The target is a PadR family transcriptional regulator from Gammaproteobacteria.

Target sequence: MSLRHAILTLLATEPASGYDIVRHFKQSLGYFWNAKHQQVYQELRRLSDEGWLEYAEQAQADKPDKKIYSISPGGRAELKRWLAEPVPPNKLNDALLVKLYAGALAEPDNLCEEMARHRATHIATLDSLLEIERRYLALPPTEQVQQRLPYLTLRRGIIGEQAWLAWADEVEPELAARTLS

Starting minibinder sequence: MNYFDLFMSYLEEAAKRGWKNEDDVVDDIMEAKDRIEKRIREETDLSDDEIEELIDELFDEVYDARMGEDFE

The two are predicted to dock like this:
């Protein structure tokens, strides 16, 4: 999945400013698509130059005008083409797993500290995703049906974080036993 | 050195020309970013990866300071 197709997907639903697009990445797509402000704005300019986006300026009081992007007919055709292409499953590369695999080569105290840092991050991420889920579950039924597939991407994230934490519960006692040796 | 404050000061100079739209703001942020990156490379021993992460954080903070209001 590429950044350009994520942007086209968001804009196919409704026009938005660059700020709104970044906020969507932080609030709803952030689990599986992390994009920085700089990357989003660079891609918006590229997509506009390629004719896949159009924009209009919207005046604001006491602020610079914002650009409101919308998907063009060419952008819709590219999104449709891309949606029809197969994607391979992602491959897992995880430095934490390599450190654990190293076993006795690593200091057990260092591994314990690394696990604690990762657990804290995963708990915070899970809490954020659960709050987004609560907002979805509070929507009217017709909106829940309309947003069901986007919601299922959030469910994948929630389940993934829960599985990571369950795995961590298996790892941390083993590491603790080694620090006592 | 407080690089956020320096970044913001560069933008205050650029803002004197007047910003009509988001593109003007982002262009000036990008130019100021390049100036800040040079200062960080001259004043610190940070690696390329560490500099990239610091710049990305500064960019986000600066952009939110200039453009971070409700768009709903």

All structures and outcomes described here are computed predictions, and none has been tested in the laboratory.

Round 1 makes the edit W19V, which is expected to leave affinity about the same. Binder Trp19 lies in a loop and rests against target Pro64, and the much smaller valine keeps that contact. Although a few contacts shift elsewhere, the large indole ring appears to offer no special advantage here. The starting design remains the baseline.

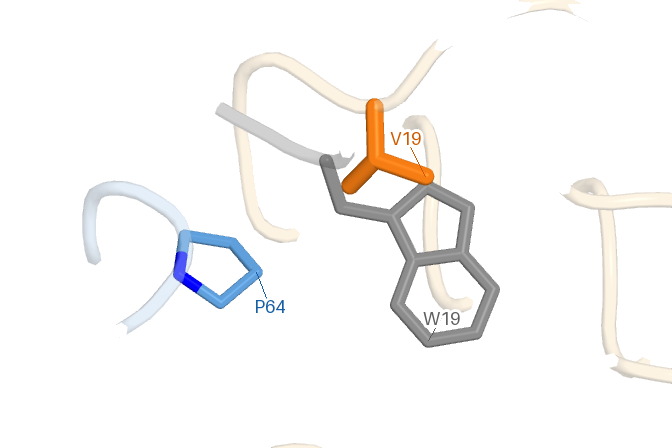
W19V beside target Pro64, with the old side chain in gray, the new one in orange and the target in blue. Throughout, dashed lines are the polar contacts of just the one model drawn; the description keeps to bonds found in a majority of the models.

In round 2, Y63H is predicted to boost binding. Tyr63, in the binder's third helix, packs against target Tyr19, His37 and Tyr41 and hydrogen-bonds to Tyr41. Histidine preserves these interactions and also reaches target Val22, while binder Asp64 gains a hydrogen bond to target Tyr19. The smaller ring, still aromatic and polar, may fit more comfortably among the target's rings. Y63H enters the baseline.

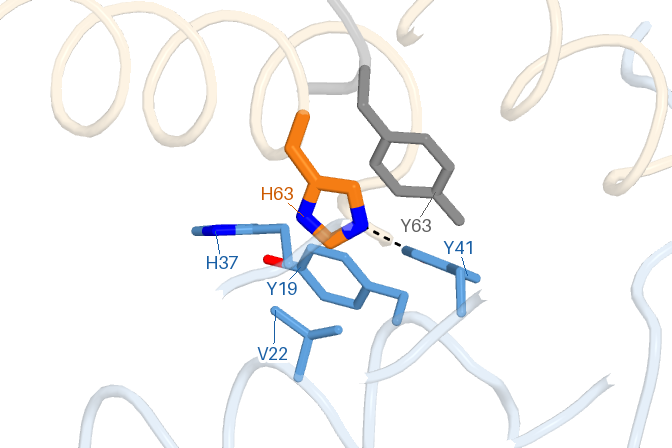
Y63H among target Tyr19, Val22, His37 and Tyr41.

Round 3 introduces D56Y+D70L, a pair expected to enhance affinity. Both sites are in the third helix. Binder Tyr56 replaces the aspartate's salt bridge to target Lys36 with packing. Binder Asp70 has no lasting target contact, whereas Leu70 lies against target Pro64 and hydrogen-bonds through its backbone to target Gln60. Binder Glu22 also gains hydrogen bonds to the backbone of target Gly18 and Tyr19. Leucine plausibly suits the nonpolar proline ring, but the edits cannot be credited separately. Both are carried forward.

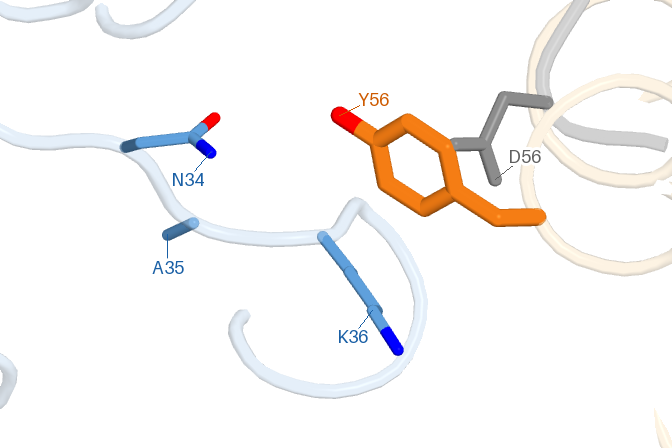
D56Y near target Asn34, Ala35 and Lys36.

The edits of round 4, N21F+D64Q, are predicted to diminish binding sharply. In the baseline, the binder's loop residue Asn21 only grazes the target, while its Asp64 forms a salt bridge with target Lys26 and a hydrogen bond with target His37. The variant cannot be placed reliably on the target. Either the lost charge or the bulky ring in the loop could be responsible, and neither edit is kept.

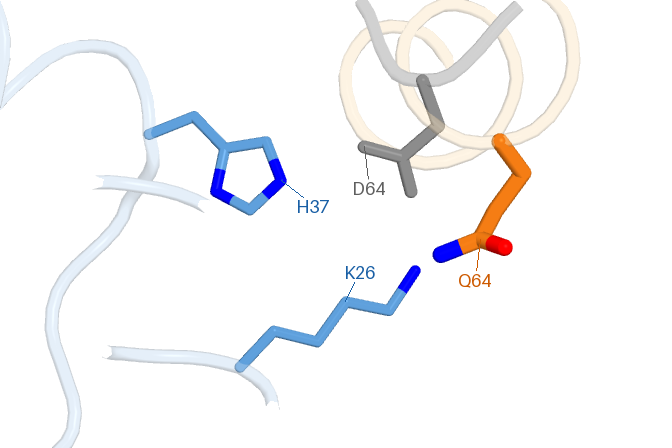
D64Q, superimposed on the baseline pose, with target Lys26 and His37.

Round 5 tests E72D, with no appreciable change in predicted binding. At the binder's C-terminus, Glu72 packs against target Tyr19 and pairs with the positive charge of target Arg23. Aspartate does both despite being a methylene group shorter, suggesting that exact reach matters little here. The baseline keeps Glu72.

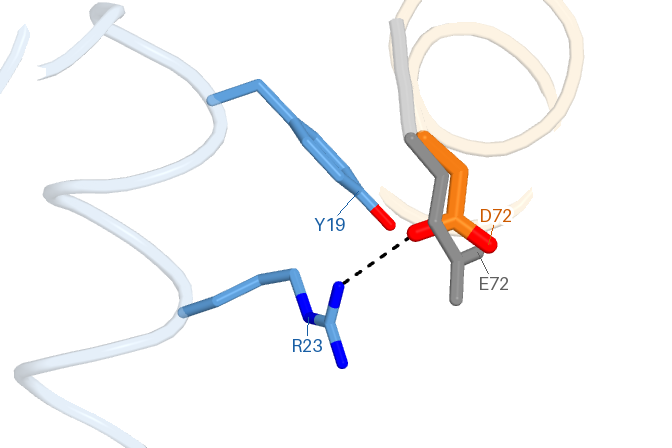
E72D with target Tyr19 and Arg23.

With E22D+D60A, round 6 is expected to reduce affinity greatly. Binder Glu22, at the start of the second helix, hydrogen-bonds to the backbone of target Gly18, Tyr19 and Lys67, and binder Asp60 rests against target His37. No dependable bound arrangement emerges for the variant. Aspartate may be too short to reach those backbone groups, although trimming binder residue 60 to alanine could also contribute. The baseline stands.

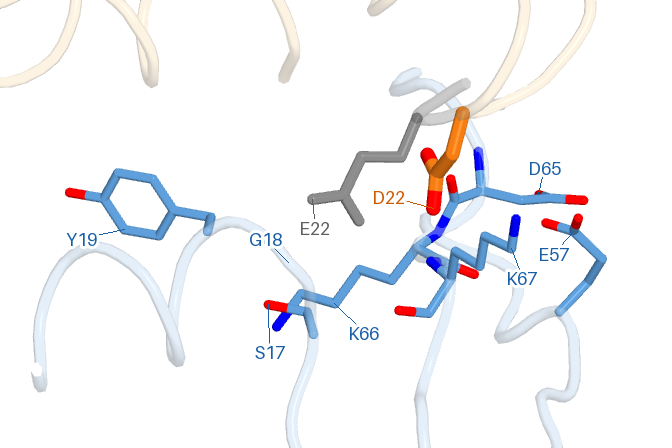
E22D, overlaid on the baseline pose, with target residues including Gly18, Tyr19, Asp65 and Lys67.

Round 7 brings F71L+E72Q, which is predicted to diminish binding. Binder Phe71 spans target Tyr19, Pro64 and Lys66, and leucine loses the proline contact. Binder Gln72 still touches target Tyr19 but, being neutral, forms no salt bridge with target Arg23. Reduced packing, lost charge or both may explain the decline. The pair is discarded.

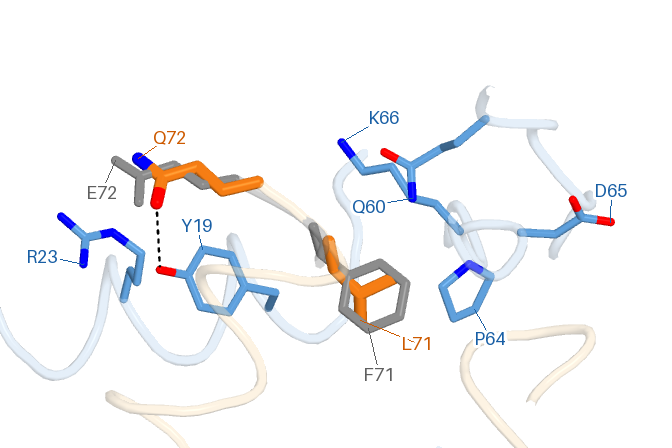
F71L+E72Q with target residues including Tyr19, Arg23, Pro64 and Lys66.

In round 8, V26M+F71Y is expected to reduce affinity. Binder Met26 meets target Tyr41 just as valine does. Binder Tyr71 adds contact with target Gln60 and a hydrogen bond to the backbone of target Asp65, but loses the backbone hydrogen bond to target Lys66. Meanwhile, binder Glu22 lets go of target Gly18 and Tyr19. The larger side chains may gain local contacts at the cost of disturbing the surrounding polar network. The baseline is unchanged.

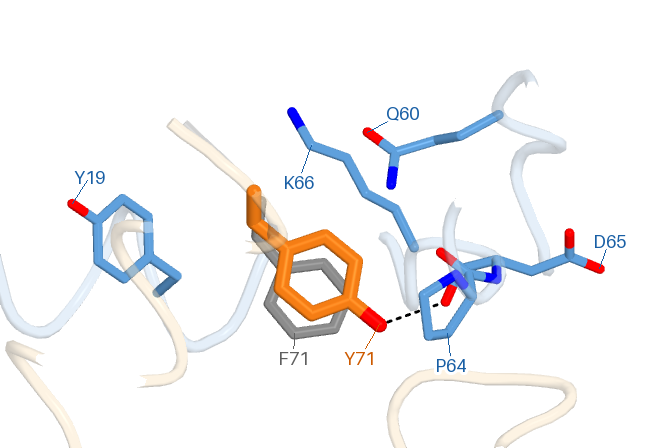
F71Y beside target Tyr19, Gln60, Pro64, Asp65 and Lys66.

Round 9 applies D23P+M67S and is predicted to diminish binding severely. Binder Asp23 forms salt bridges with target Arg45 and Lys67, and its backbone hydrogen-bonds to that arginine. Binder Met67 lies against target Tyr19. The variant has no trustworthy placement, so the cause must be inferred: proline removes both a charge and a backbone NH, while serine offers little surface to an aromatic ring. Neither edit is retained.

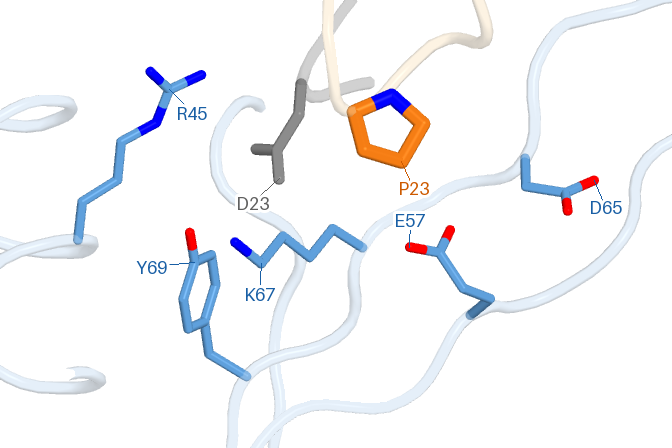
D23P, laid over the baseline pose, near target Arg45, Glu57 and Lys67.

For round 10 the edits are V26K+D60E, and they are expected to reduce affinity steeply. Binder Val26 packs against target Tyr41, and binder Asp60 against target His37. The variant's binding position is too uncertain to assign new contacts. Lysine may bring an unwelcome charge into a nonpolar contact, or the longer glutamate may fit poorly beside the histidine. The baseline stays as it is.

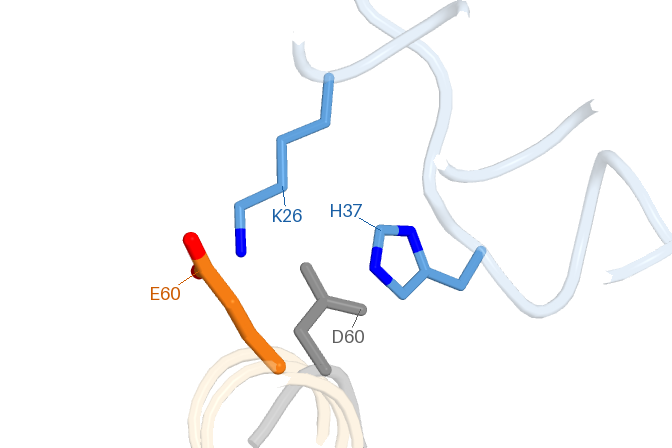
D60E, superimposed on the baseline pose, with target Lys26 and His37.

Round 11 combines D28S+Y56D, which is predicted to boost binding. Binder residue 28, in the second helix, makes no persistent target contact as either aspartate or serine. Binder residue 56 returns to its original aspartate and continues to pack against target Lys36. The only change elsewhere is a lost backbone hydrogen bond from binder Asp23 to target Arg45, so the contacts do not explain the gain. Both edits join the baseline.

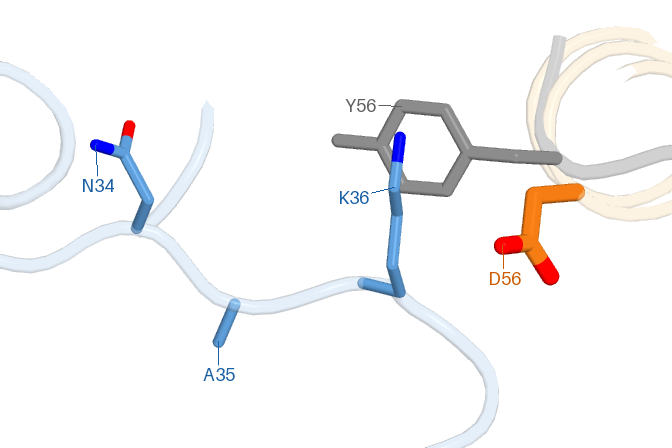
Y56D near target Asn34, Ala35 and Lys36.

L6I+E61A, in round 12, leaves expected affinity essentially unchanged. Binder residue 6 is in the first helix and residue 61 in the third, and neither engages the target steadily before or after editing, which fits the neutral result. The edits are not adopted.

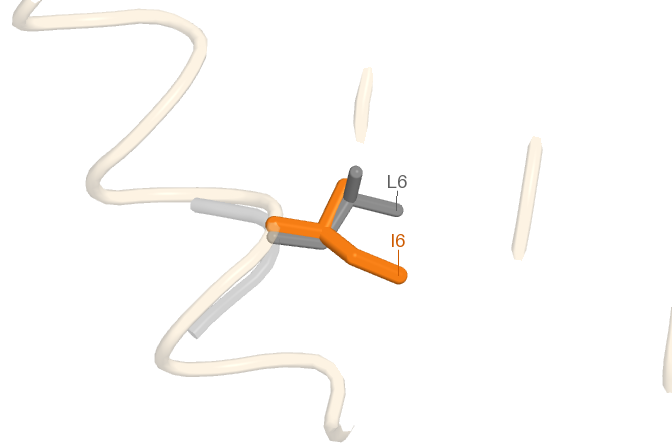
L6I, with no target residue near enough to be shown.

Round 13 tries M30H+L70N, a combination predicted to diminish binding markedly. Binder His30 keeps methionine's contact with target Gln38, but binder Asn70 loses leucine's hold on target Pro64 and Gln60. The backbone hydrogen bond between binder Lys20 and target Asp65 also disappears, as does the bond from binder Glu22 to target Tyr19. New polar contacts from binder Asp60 apparently fail to compensate. A looser grip on the target loop is a plausible cause, though neither edit is isolated. Both are dropped.

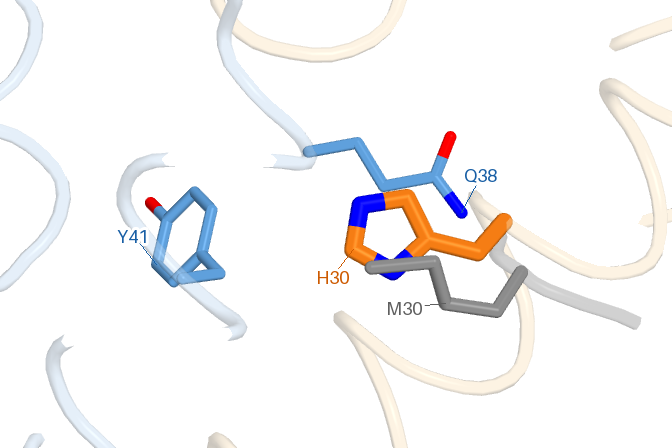
M30H with target Gln38 and Tyr41.

In round 14, M30F+M67F is expected to enhance affinity. In the second helix, binder Met30 touches only target Gln38, whereas Phe30 also reaches target Tyr41 and Gln42. In the third, binder Phe67 retains methionine's contact with target Tyr19 and adds target Tyr41. Binder Asp56 gains a hydrogen bond to target Gln38 as well. Broad, rigid rings probably cover this aromatic patch better than flexible methionines do. The pair passes into the baseline.

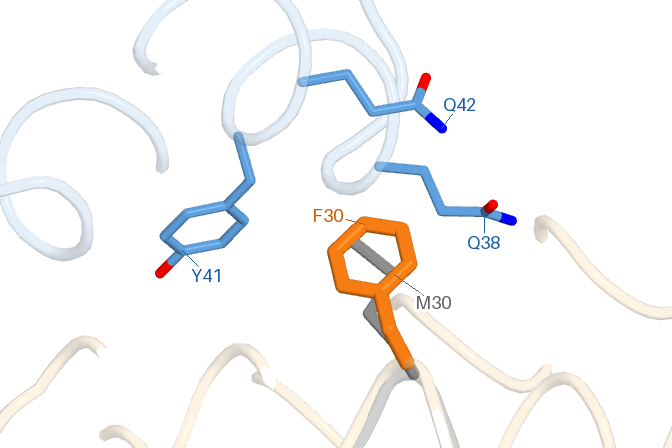
M30F against target Gln38, Tyr41 and Gln42.

Round 15 revisits E72D, and predicted binding holds about level. In this baseline, binder Glu72 touches target Tyr19 without a salt bridge to target Arg23. Aspartate restores the bridge to no clear benefit, perhaps because an ion pair at a chain end competes with water. Glu72 stays in the binder.

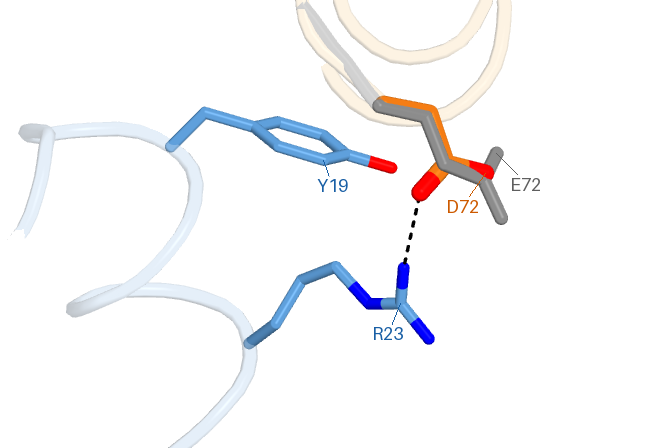
E72D next to target Tyr19 and Arg23.

The round 16 pair, F30Y+D56N, is expected to reduce affinity. Binder Tyr30 keeps phenylalanine's packing and adds a hydrogen bond to the backbone of target Gln38, while binder Asn56 keeps aspartate's contacts with target Lys36 and Gln38. The contacts alone do not account for the decline. Stripping water from the hydroxyl may be costly, or removing negative charge near the lysine may matter. Neither edit goes forward.

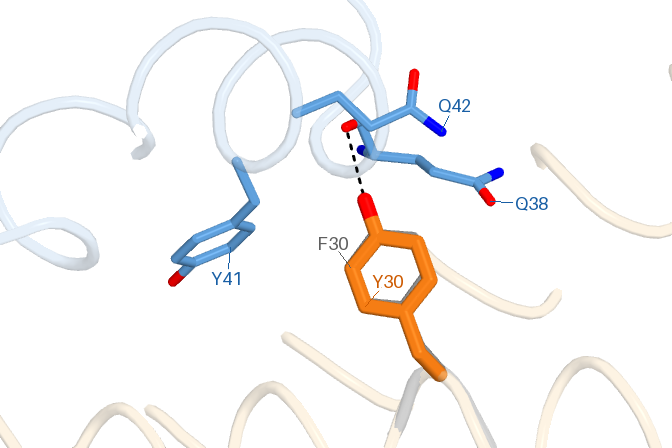
F30Y with target Gln38, Tyr41 and Gln42.

Round 17 makes D56Y+G68M, with little effect on expected affinity. Binder Tyr56 stays against target Lys36 and exchanges a hydrogen bond to target Gln38 for packing against that residue and target Gln39, possibly an even trade. Binder residue 68 only brushes target Tyr19, whether glycine or methionine. The baseline is retained.

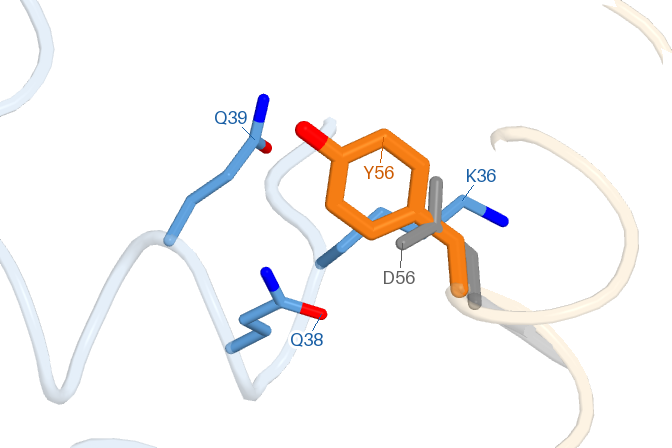
D56Y beside target Lys36, Gln38 and Gln39.

In round 18, E22K+F59I is predicted to diminish binding drastically. Binder Glu22 hydrogen-bonds to the target backbone and lies against target Lys66 and Lys67, while binder Phe59 covers target His37 and Gln38. The variant yields no reliable complex. Lysine cannot replace a carboxylate as a hydrogen-bond acceptor and may be repelled by the target's lysines, and losing the aromatic ring could add to the damage. Both edits are set aside.

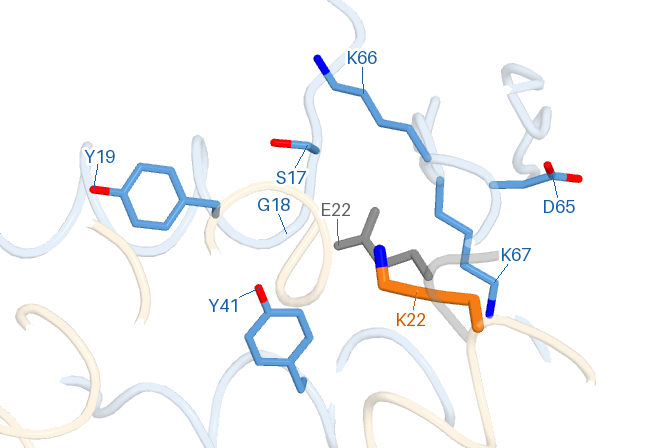
E22K near target residues including Gly18, Tyr19, Lys66 and Lys67.

The best design is the baseline established in round 14. It carries D28S+M30F+Y63H+M67F+D70L, which together are predicted to boost binding greatly over the start, with a confidently modelled interface.

Final sequence: MNYFDLFMSYLEEAAKRGWKNEDDVVDSIFEAKDRIEKRIREETDLSDDEIEELIDELFDEVHDARFGELFE

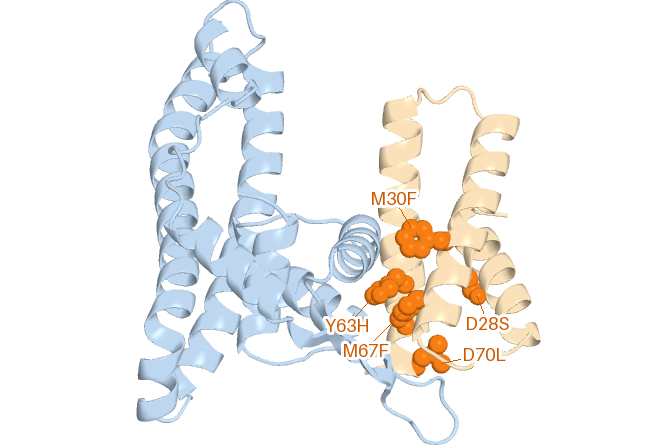
The final complex, with the target in pale blue, the binder in pale orange and side chains that differ from the start as orange spheres.

The predictions favor a binder that covers target Tyr19, His37, Gln38 and Tyr41 with rings. Binder His63 is preferred to tyrosine, the only gain traced to a single edit. Binder Phe30 and Phe67 are favored as a pair, with Val26 and Phe59 completing the packing. Against the target loop around Pro64, the favored design presents hydrophobic Leu70 and Phe71.

Around this patch, the predictions favor acidic side chains: binder Glu22 to reach the target backbone, binder Asp23 and Asp27 to pair with target Arg45, and binder Asp64 to pair with target Lys26. The best design also keeps Asp60 against target His37 and Asp56 beside target Lys36. The binder tolerates valine at 19 and aspartate at 72, and the role of its Ser28 is unexplained.

The changes to avoid all come from paired edits, so individual blame is uncertain. The predictions disfavor variants that shorten binder Glu22 or reverse its charge, remove the acid at binder position 23 or 64, replace binder Asp60 or Phe71, or put polar side chains at binder positions 26, 30, 67 and 70. An added hydrogen bond or salt bridge is not, in itself, a reason to expect higher affinity.